# Changing a nanobody against sigma-70, side chain by side chain

The target is RNA polymerase subunit sigma-70, or possibly one domain of it: MAKSKEKTADSIKREKKFKQLKADLLNQLERSGNEKSYYVDLINDYMHLYITKTLLQEDINVRGVRVKYDNGGGQCGFKKNDSVEQLLKVNTQMLKILEALEISPDVDDDLEDDEL

The starting binder is a 125-residue nanobody: QVQLVETGGGLVQAGGSLRLSCAASGRTSGINIMAWFRQAPGTEREFVALIARLGATLYADSVKGRFVISRDNDKNMAYLQMNSLKSEDTAIYYCGAVDIYSDGFSGLGDDPDYWGQGTQVTVSS

The predicted pose of the binder on its target:
Amino acid sequence: MAKSKEKTADSIKREKKFKQLKADLLNQLERSGNEKSYYVDLINDYMHLYITKTLLQEDINVRGVRVKYDNGGGQCGFKKNDSVEQLLKVNTQMLKILEALEISPDVDDDLEDDEL
Amino acid sequence: QVQLVETGGGLVQAGGSLRLSCAASGRTSGINIMAWFRQAPGTEREFVALIARLGATLYADSVKGRFVISRDNDKNMAYLQMNSLKSEDTAIYYCGAVDIYSDGFSGLGDDPDYWGQGTQVTVSS
């Protein structure tokens, strides 16, 4: 009997794409010249949310967007999988972190560049 | 202000495939979610699929495994590949978009911030 490989927080942290994503974000932060430690904290928050996003997506892939309910009156129906709202909120928060990191790079107004 | 234009609708035989496209224009930099909804005559508009800017996807159970949503963020396009079409897929398909700062959108039972005008998909038996 073969089952799909189950992901855990630890297995996700070991994936090459997880490590590459974290390294890319840290490298982008270093290139922008940001020196404040809370930007590193933001990247760490992003990586925690990435794990949460991955697990929520997996739950939805398995259970779907609606789960069955019975209202007690002889009617059956479906209700929203709680992971749906959580996934969308996590995805939105991750995007807001990326915007903050992209807005946060110190744009040196004194910098001379190729526009010369 | 964002405008959405759907293309790719038409008549298709049951079991066939069709690909819908949605082009966003205007102030598109704040768009987080692009979504597809559909409405058949005499029914309420129902969620079909959505894709968030960072790649999260959701599908209605009725289309899961048959439909694939994708997007091209650089072109502000979303696509709905519809395979193994059934007569019950006959509907007007609407593209929707949700701004990053909009609260409360969950896909199921919520309206997006912007709507397209819709494209007809008709599946013949």

The site is mostly helical. It includes the target's hydrophobic I60, V84, L87, L88, M94 and L95, interspersed with polar K53, Q57, N91 and E99, while V65 sits in a loop and K80 on a strand. Numbering runs sequentially along each chain, with no antibody scheme.

Every structure and outcome here is computed, so even a believable effect on binding remains an unmeasured prediction. Each variant is built on the current lead and compared with it.

## L to I at position 50, L to H at position 58

Q: What happens when the binder's CDR2 takes L to I at position 50 and L to H at position 58?

A: The variant comes out far behind in the prediction. In the starting design, binder L50 rests against target L88, and binder L58 nestles among target I60, V65, V84 and L88. The variant has no reliable pose, so its contacts are unknown. A polar ring may suit that greasy patch poorly, though isoleucine's different branching could also matter. The starting design stays.

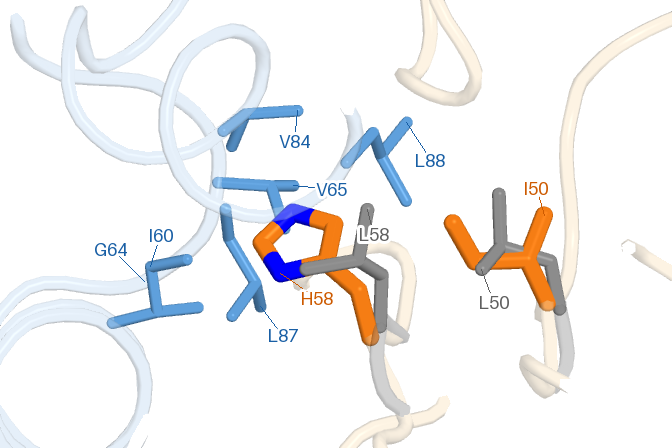
The changes at 50 and 58, overlaid on the earlier pose near target I60, V65, V84 and L88, with old side chains gray, new ones orange and target residues blue. Each close-up shows one of several predicted models, with close polar atoms joined by dashes; a bond that most other predictions lack is treated as absent in the text.

## A to M at position 52, T to S at position 57, I to L at position 100

Q: How does the binder fare with A to M at position 52, T to S at position 57 and I to L at position 100?

A: It comes out about level in the prediction. Binder M52 extends alanine's contact with target N91 to L87 and L88. Binder S57 keeps the backbone hydrogen bond to target Q57, and binder L100 lies against target L95 and K96 as isoleucine did. Other contacts come and go, including a lost backbone bond from binder L54 to target K53, so gains and losses may cancel. Nothing is carried forward.

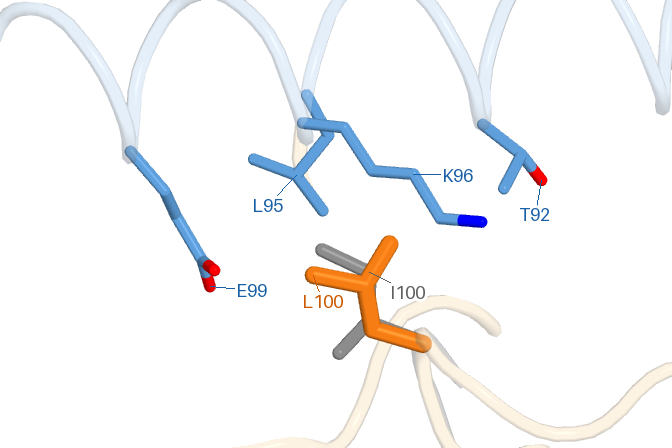
I to L at position 100, beside target T92, L95, K96 and E99.

## A to S at position 56, L to M at position 58, Y to W at position 59

Q: What about A to S at position 56, L to M at position 58 and Y to W at position 59, all in CDR2?

A: This variant comes out ahead in the prediction. Binder S56 keeps alanine's contact with target L87 and adds a hydrogen bond to target N91, although binder N32 loses its own bond there. Binder M58 retains leucine's hydrophobic partners and also reaches target L87, plausibly because its flexible chain molds to the patch. Binder W59, like tyrosine, only brushes the target. The credit cannot be divided, and all three changes enter the current lead.

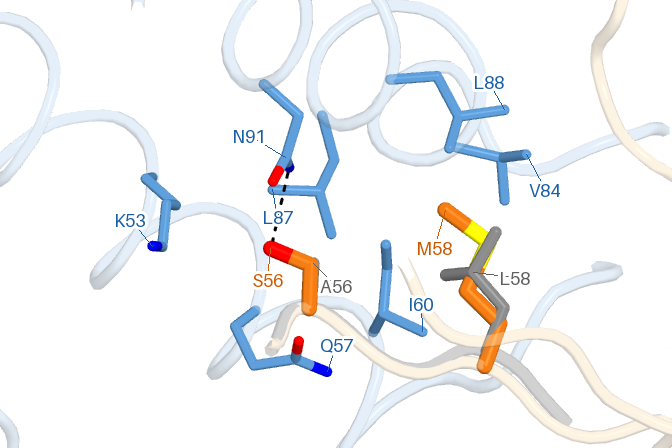
The changes at 56 and 58, among target I60, V84, L87, L88 and N91.

## S to H at position 56, M to Y at position 58

Q: How do S to H at position 56 and M to Y at position 58 compare?

A: The prediction puts them far behind. Rings replace both the small serine bonded to target N91 and the pliable methionine lying across target I60, V84 and L88. No dependable pose emerges, so crowding is only a guess. The current lead is unchanged.

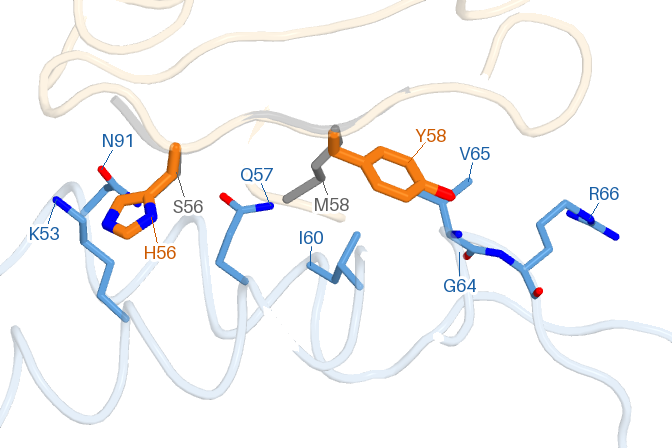
The changes at 56 and 58, overlaid on the earlier pose near target Q57, I60, V65 and N91.

## S to N at position 56, M to Y at position 58

Q: And S to N at position 56, paired with M to Y at position 58?

A: Again the variant comes out far behind in the prediction, without a trustworthy pose. Asparagine is smaller than histidine and could in principle bond to target N91 as serine does. Suspicion therefore falls on the shared tyrosine, whose rigid ring may not fit the target's I60 patch, but it is never tested alone. Binder S56 and M58 remain.

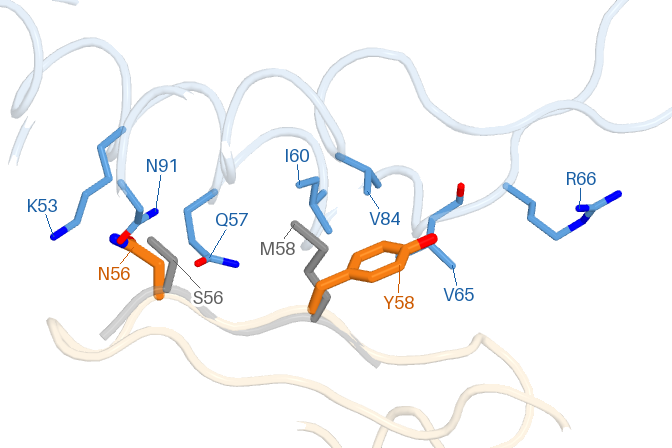
Asparagine at 56 and tyrosine at 58, overlaid on the earlier pose near target I60, V65, V84 and N91.

## N to I at position 32, L to V at position 54

Q: What follows from N to I at position 32, in CDR1, and L to V at position 54, in CDR2?

A: The pair lands far behind in the prediction. In the current lead, binder N32 hydrogen-bonds to target T92 and touches L95, while binder L54 leans on target M94 and L95. Isoleucine's side chain cannot hydrogen-bond, and valine has less reach. Either could matter, but the variant's placement is too uncertain to tell. Neither is kept.

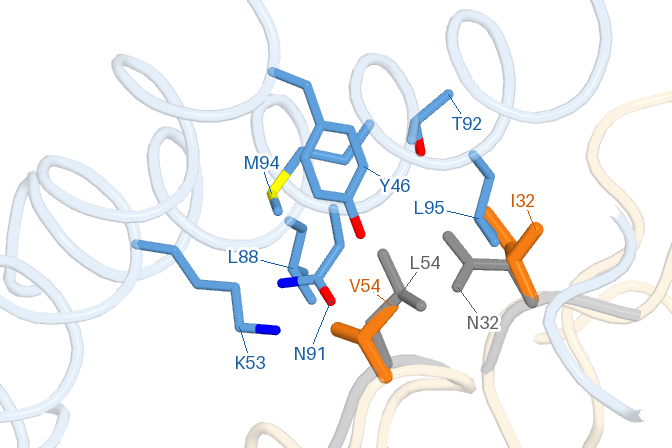
The changes at 32 and 54, overlaid on the earlier pose near target N91, T92, M94 and L95.

## I to L at position 33, I to T at position 100, L to G at position 108

Q: Where do I to L at position 33, I to T at position 100 and L to G at position 108 leave the binder?

A: They leave it far behind in the prediction. Binder L33 still meets target L88, but T100 only skims target T92 and L95, where isoleucine sat firmly on L95. Binder G108 gives up leucine's contact with target V65 and just grazes F78. The pose shifts, and binder L50 and A52 lose contacts too. Removing a hydrophobic support at 108 may let the binder slide. The current lead holds.

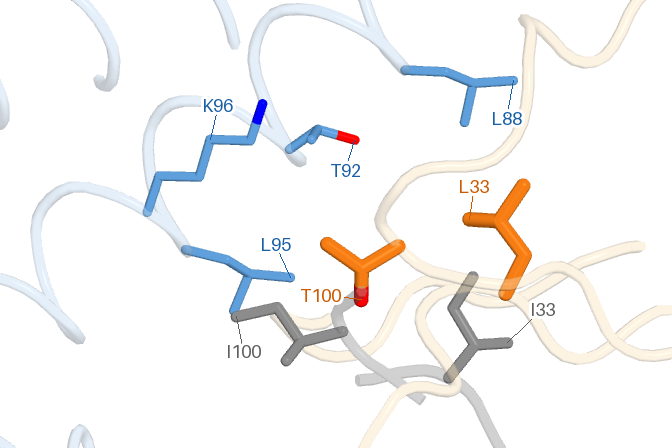
The changes at 33 and 100, beside target L88, T92, L95 and K96.

## N to Y at position 32, L to F at position 54, G to H at position 55

Q: What is the effect of N to Y at position 32, L to F at position 54 and G to H at position 55?

A: Far behind is where this variant comes out in the prediction, and its pose is unresolved. Binder N32 and L54 both adjoin target L95, where rings may be too bulky. Binder G55 has no consistent target contact, but glycine may permit a loop shape that histidine resists. All three changes are dropped.

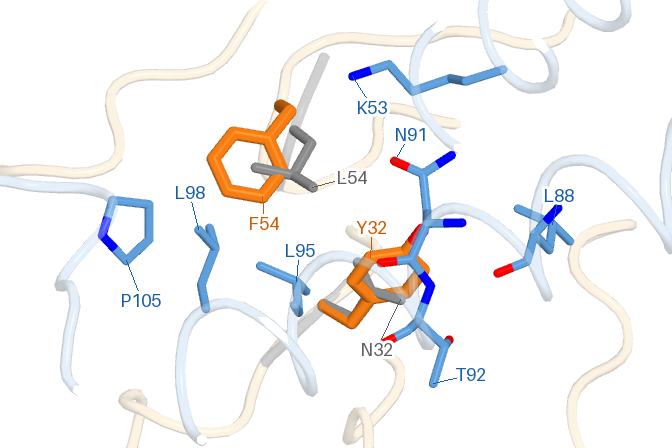
The changes at 32 and 54, overlaid on the earlier pose near target K53, N91, T92 and L95.

## I to S at position 33, S to R at position 56, L to Y at position 108

Q: How does the binder respond to I to S at position 33, S to R at position 56 and L to Y at position 108?

A: It falls far behind in the prediction. Binder I33 and L108 had supplied hydrophobic contact with target L88 and V65, respectively, and both replacements are more polar. Arginine also brings a long, positive side chain near target K53. These are plausible liabilities, but there is no credible pose to check them against. The current lead stands.

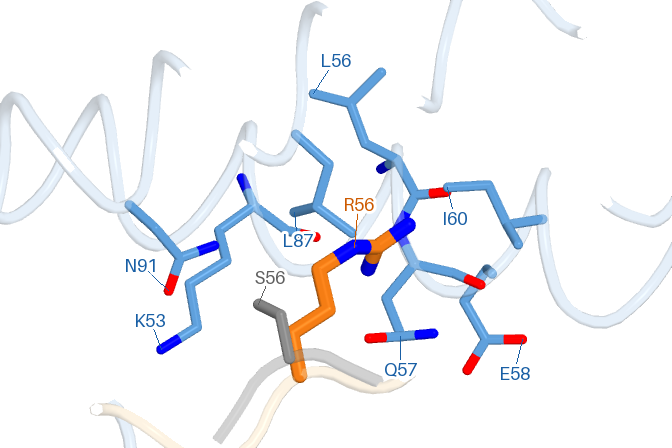
S to R at position 56, overlaid on the earlier pose near target K53, Q57, L87 and N91.

## S to V at position 56, W to Y at position 59, I to Q at position 100

Q: What comes of S to V at position 56, W to Y at position 59 and I to Q at position 100?

A: The combination comes out ahead in the prediction. Binder V56 trades serine's hydrogen bond for snug contact with target K53, L87 and N91, while binder N32 switches its bond from target T92 back to N91. Binder Y59 stays peripheral, and Q100 loosens contact with target L95. Binder Y101 gains packing against target E99, while binder I33 and L50 lose it against target L88. Valine's compact fit is a reasonable explanation, though not an isolated one. This becomes the current lead.

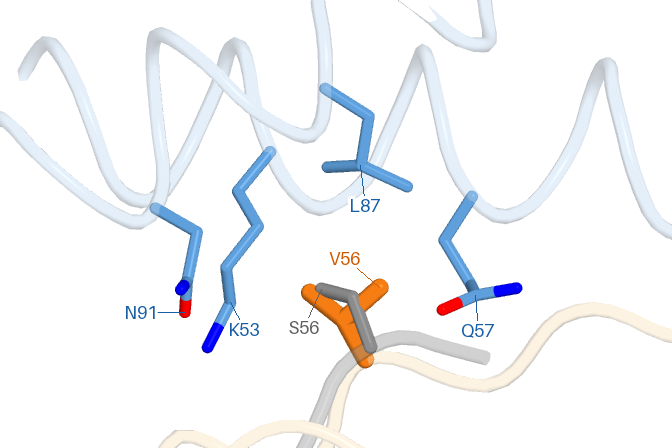
S to V at position 56, among target K53, Q57, L87 and N91.

## Y to F at position 59, Q to K at position 100, L to W at position 108

Q: What do Y to F at position 59, Q to K at position 100 and L to W at position 108 bring?

A: In the prediction, they come out far behind. Binder F59 remains marginal, K100 forms a salt bridge with target E99, and W108 touches target V65, R66 and K80 where leucine touched V65 and V84. Meanwhile, binder Y101 and F105 lose their packing against target E99 and L88, respectively. Tryptophan may disturb CDR3, though the contacts do not clearly explain so large a drop. The variant is set aside.

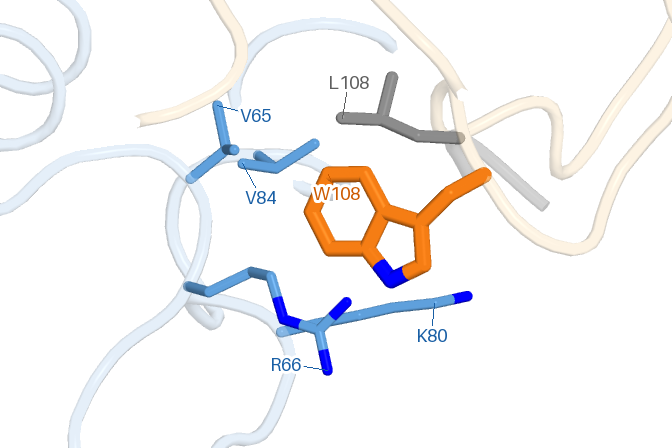
L to W at position 108, beside target V65, R66, K80 and V84.

## N to D at position 32, G to E at position 107

Q: How do N to D at position 32 and G to E at position 107 turn out?

A: The prediction places this pair ahead. Binder D32 preserves asparagine's hydrogen bond to target N91 and its contact with L95. Binder G107 hardly reached target L88, whereas E107 forms a salt bridge with target K80. Binder N73 loses its contacts with target D106. The new charge pair is the likeliest benefit, although aspartate may contribute. Both changes join the current lead.

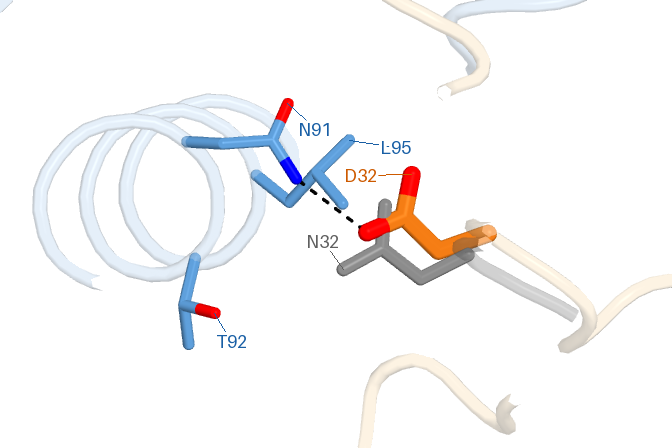
N to D at position 32, beside target N91, T92 and L95.

## D to S at position 32, Y to K at position 101, L to F at position 108

Q: What happens with D to S at position 32, Y to K at position 101 and L to F at position 108?

A: The variant trails far behind in the prediction. Binder S32 loses the bond to target N91, perhaps because it is too short. Binder Y101 had both pressed against and hydrogen-bonded to target E99, but K101 finds no stable partner despite its complementary charge. Binder F108 keeps leucine's contacts with target V65 and V84. The pose moves, and binder R53 loses its salt bridge to target D106. None of the changes is adopted.

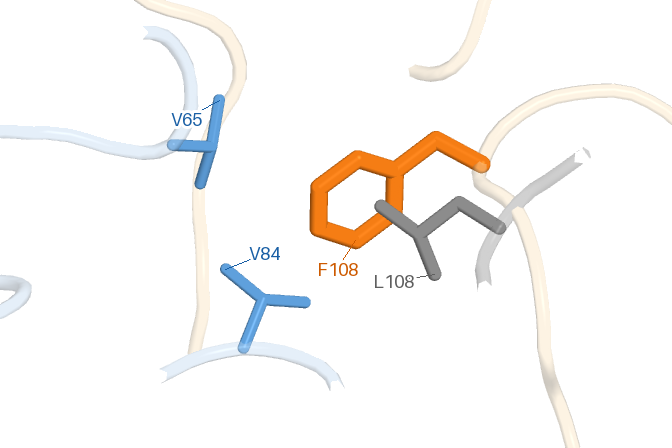
L to F at position 108, beside target V65 and V84.

## R to V at position 53, T to Q at position 57

Q: What about R to V at position 53 and T to Q at position 57?

A: The result is roughly a tie in the prediction. Binder V53 gives up the salt bridge to target D106, suggesting that this bridge is dispensable. Binder Q57 keeps the backbone bond to target Q57, as serine did, which fits an interaction that depends little on the side chain. The current lead keeps R53 and T57.

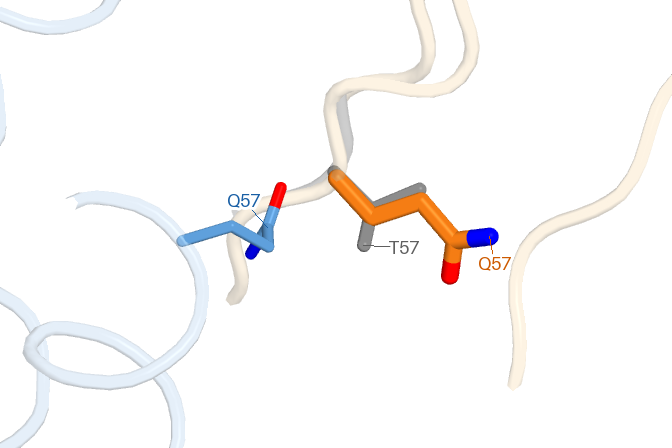
T to Q at binder position 57, beside target Q57.

## D to Y at position 32, F to M at position 105, L to W at position 108

Q: How does the binder do with D to Y at position 32, F to M at position 105 and L to W at position 108?

A: It comes out far behind in the prediction, with no convincing pose. The changes replace the aspartate bonded to target N91, the phenylalanine on target L88 and the leucine against target V65 and V84. Tyrosine at 32 and tryptophan at 108 each appeared in an earlier trailing variant, so bulk is a suspect at both. The current lead is retained.

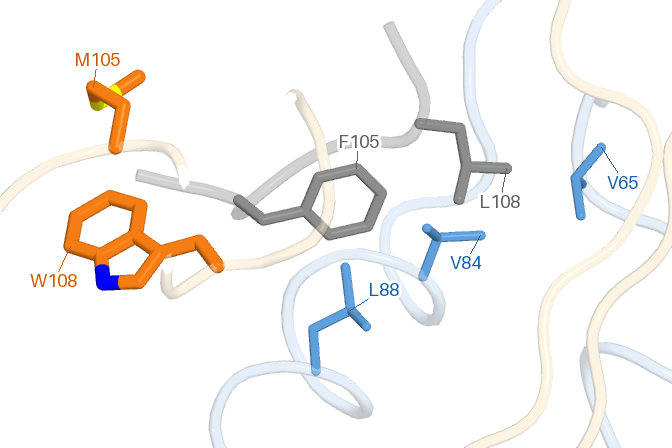
The changes at 105 and 108, overlaid on the earlier pose near target V65, V84 and L88.

## The final design

The best design overall is: QVQLVETGGGLVQAGGSLRLSCAASGRTSGIDIMAWFRQAPGTEREFVALIARLGVTMYADSVKGRFVISRDNDKNMAYLQMNSLKSEDTAIYYCGAVDQYSDGFSELGDDPDYWGQGTQVTVSS

It differs from the start at binder D32, V56, M58, Q100 and E107. It comes out far ahead of the starting design in the prediction, with a confidently modelled interface.

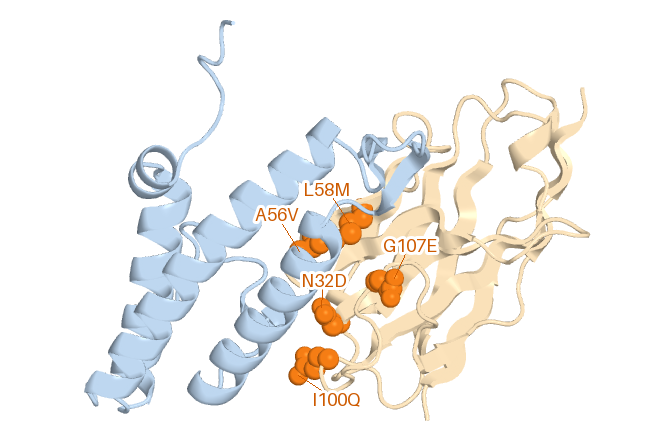
The whole final complex, with the target pale blue, the binder pale orange and side chains that differ from the start as orange spheres.

## What this target wants

The predictions favor non-aromatic hydrophobic side chains at several core binder positions: flexible methionine at 58 across target I60, V84, L87 and L88, compact valine at 56, leucine at 54 against target M94 and L95, and leucine at 108 against target V65 and V84. Binder F105 adds cover for target L88.

Around that core, they favor aspartate or asparagine at 32 for target N91, tyrosine at 101 for target E99, and glutamate at 107 for target K80. Binder positions 53, 57 and 59 look more forgiving, and 100 need not be hydrophobic.

The changes to avoid are rings at 32, 54 and 58, bulky residues at 56, and glycine or aromatics at 108. Each comes only from variants with several changes, so these warnings are inferences. An added salt bridge is also no guarantee: the predictions favor one at binder 107, where the hydrophobic packing around it survives.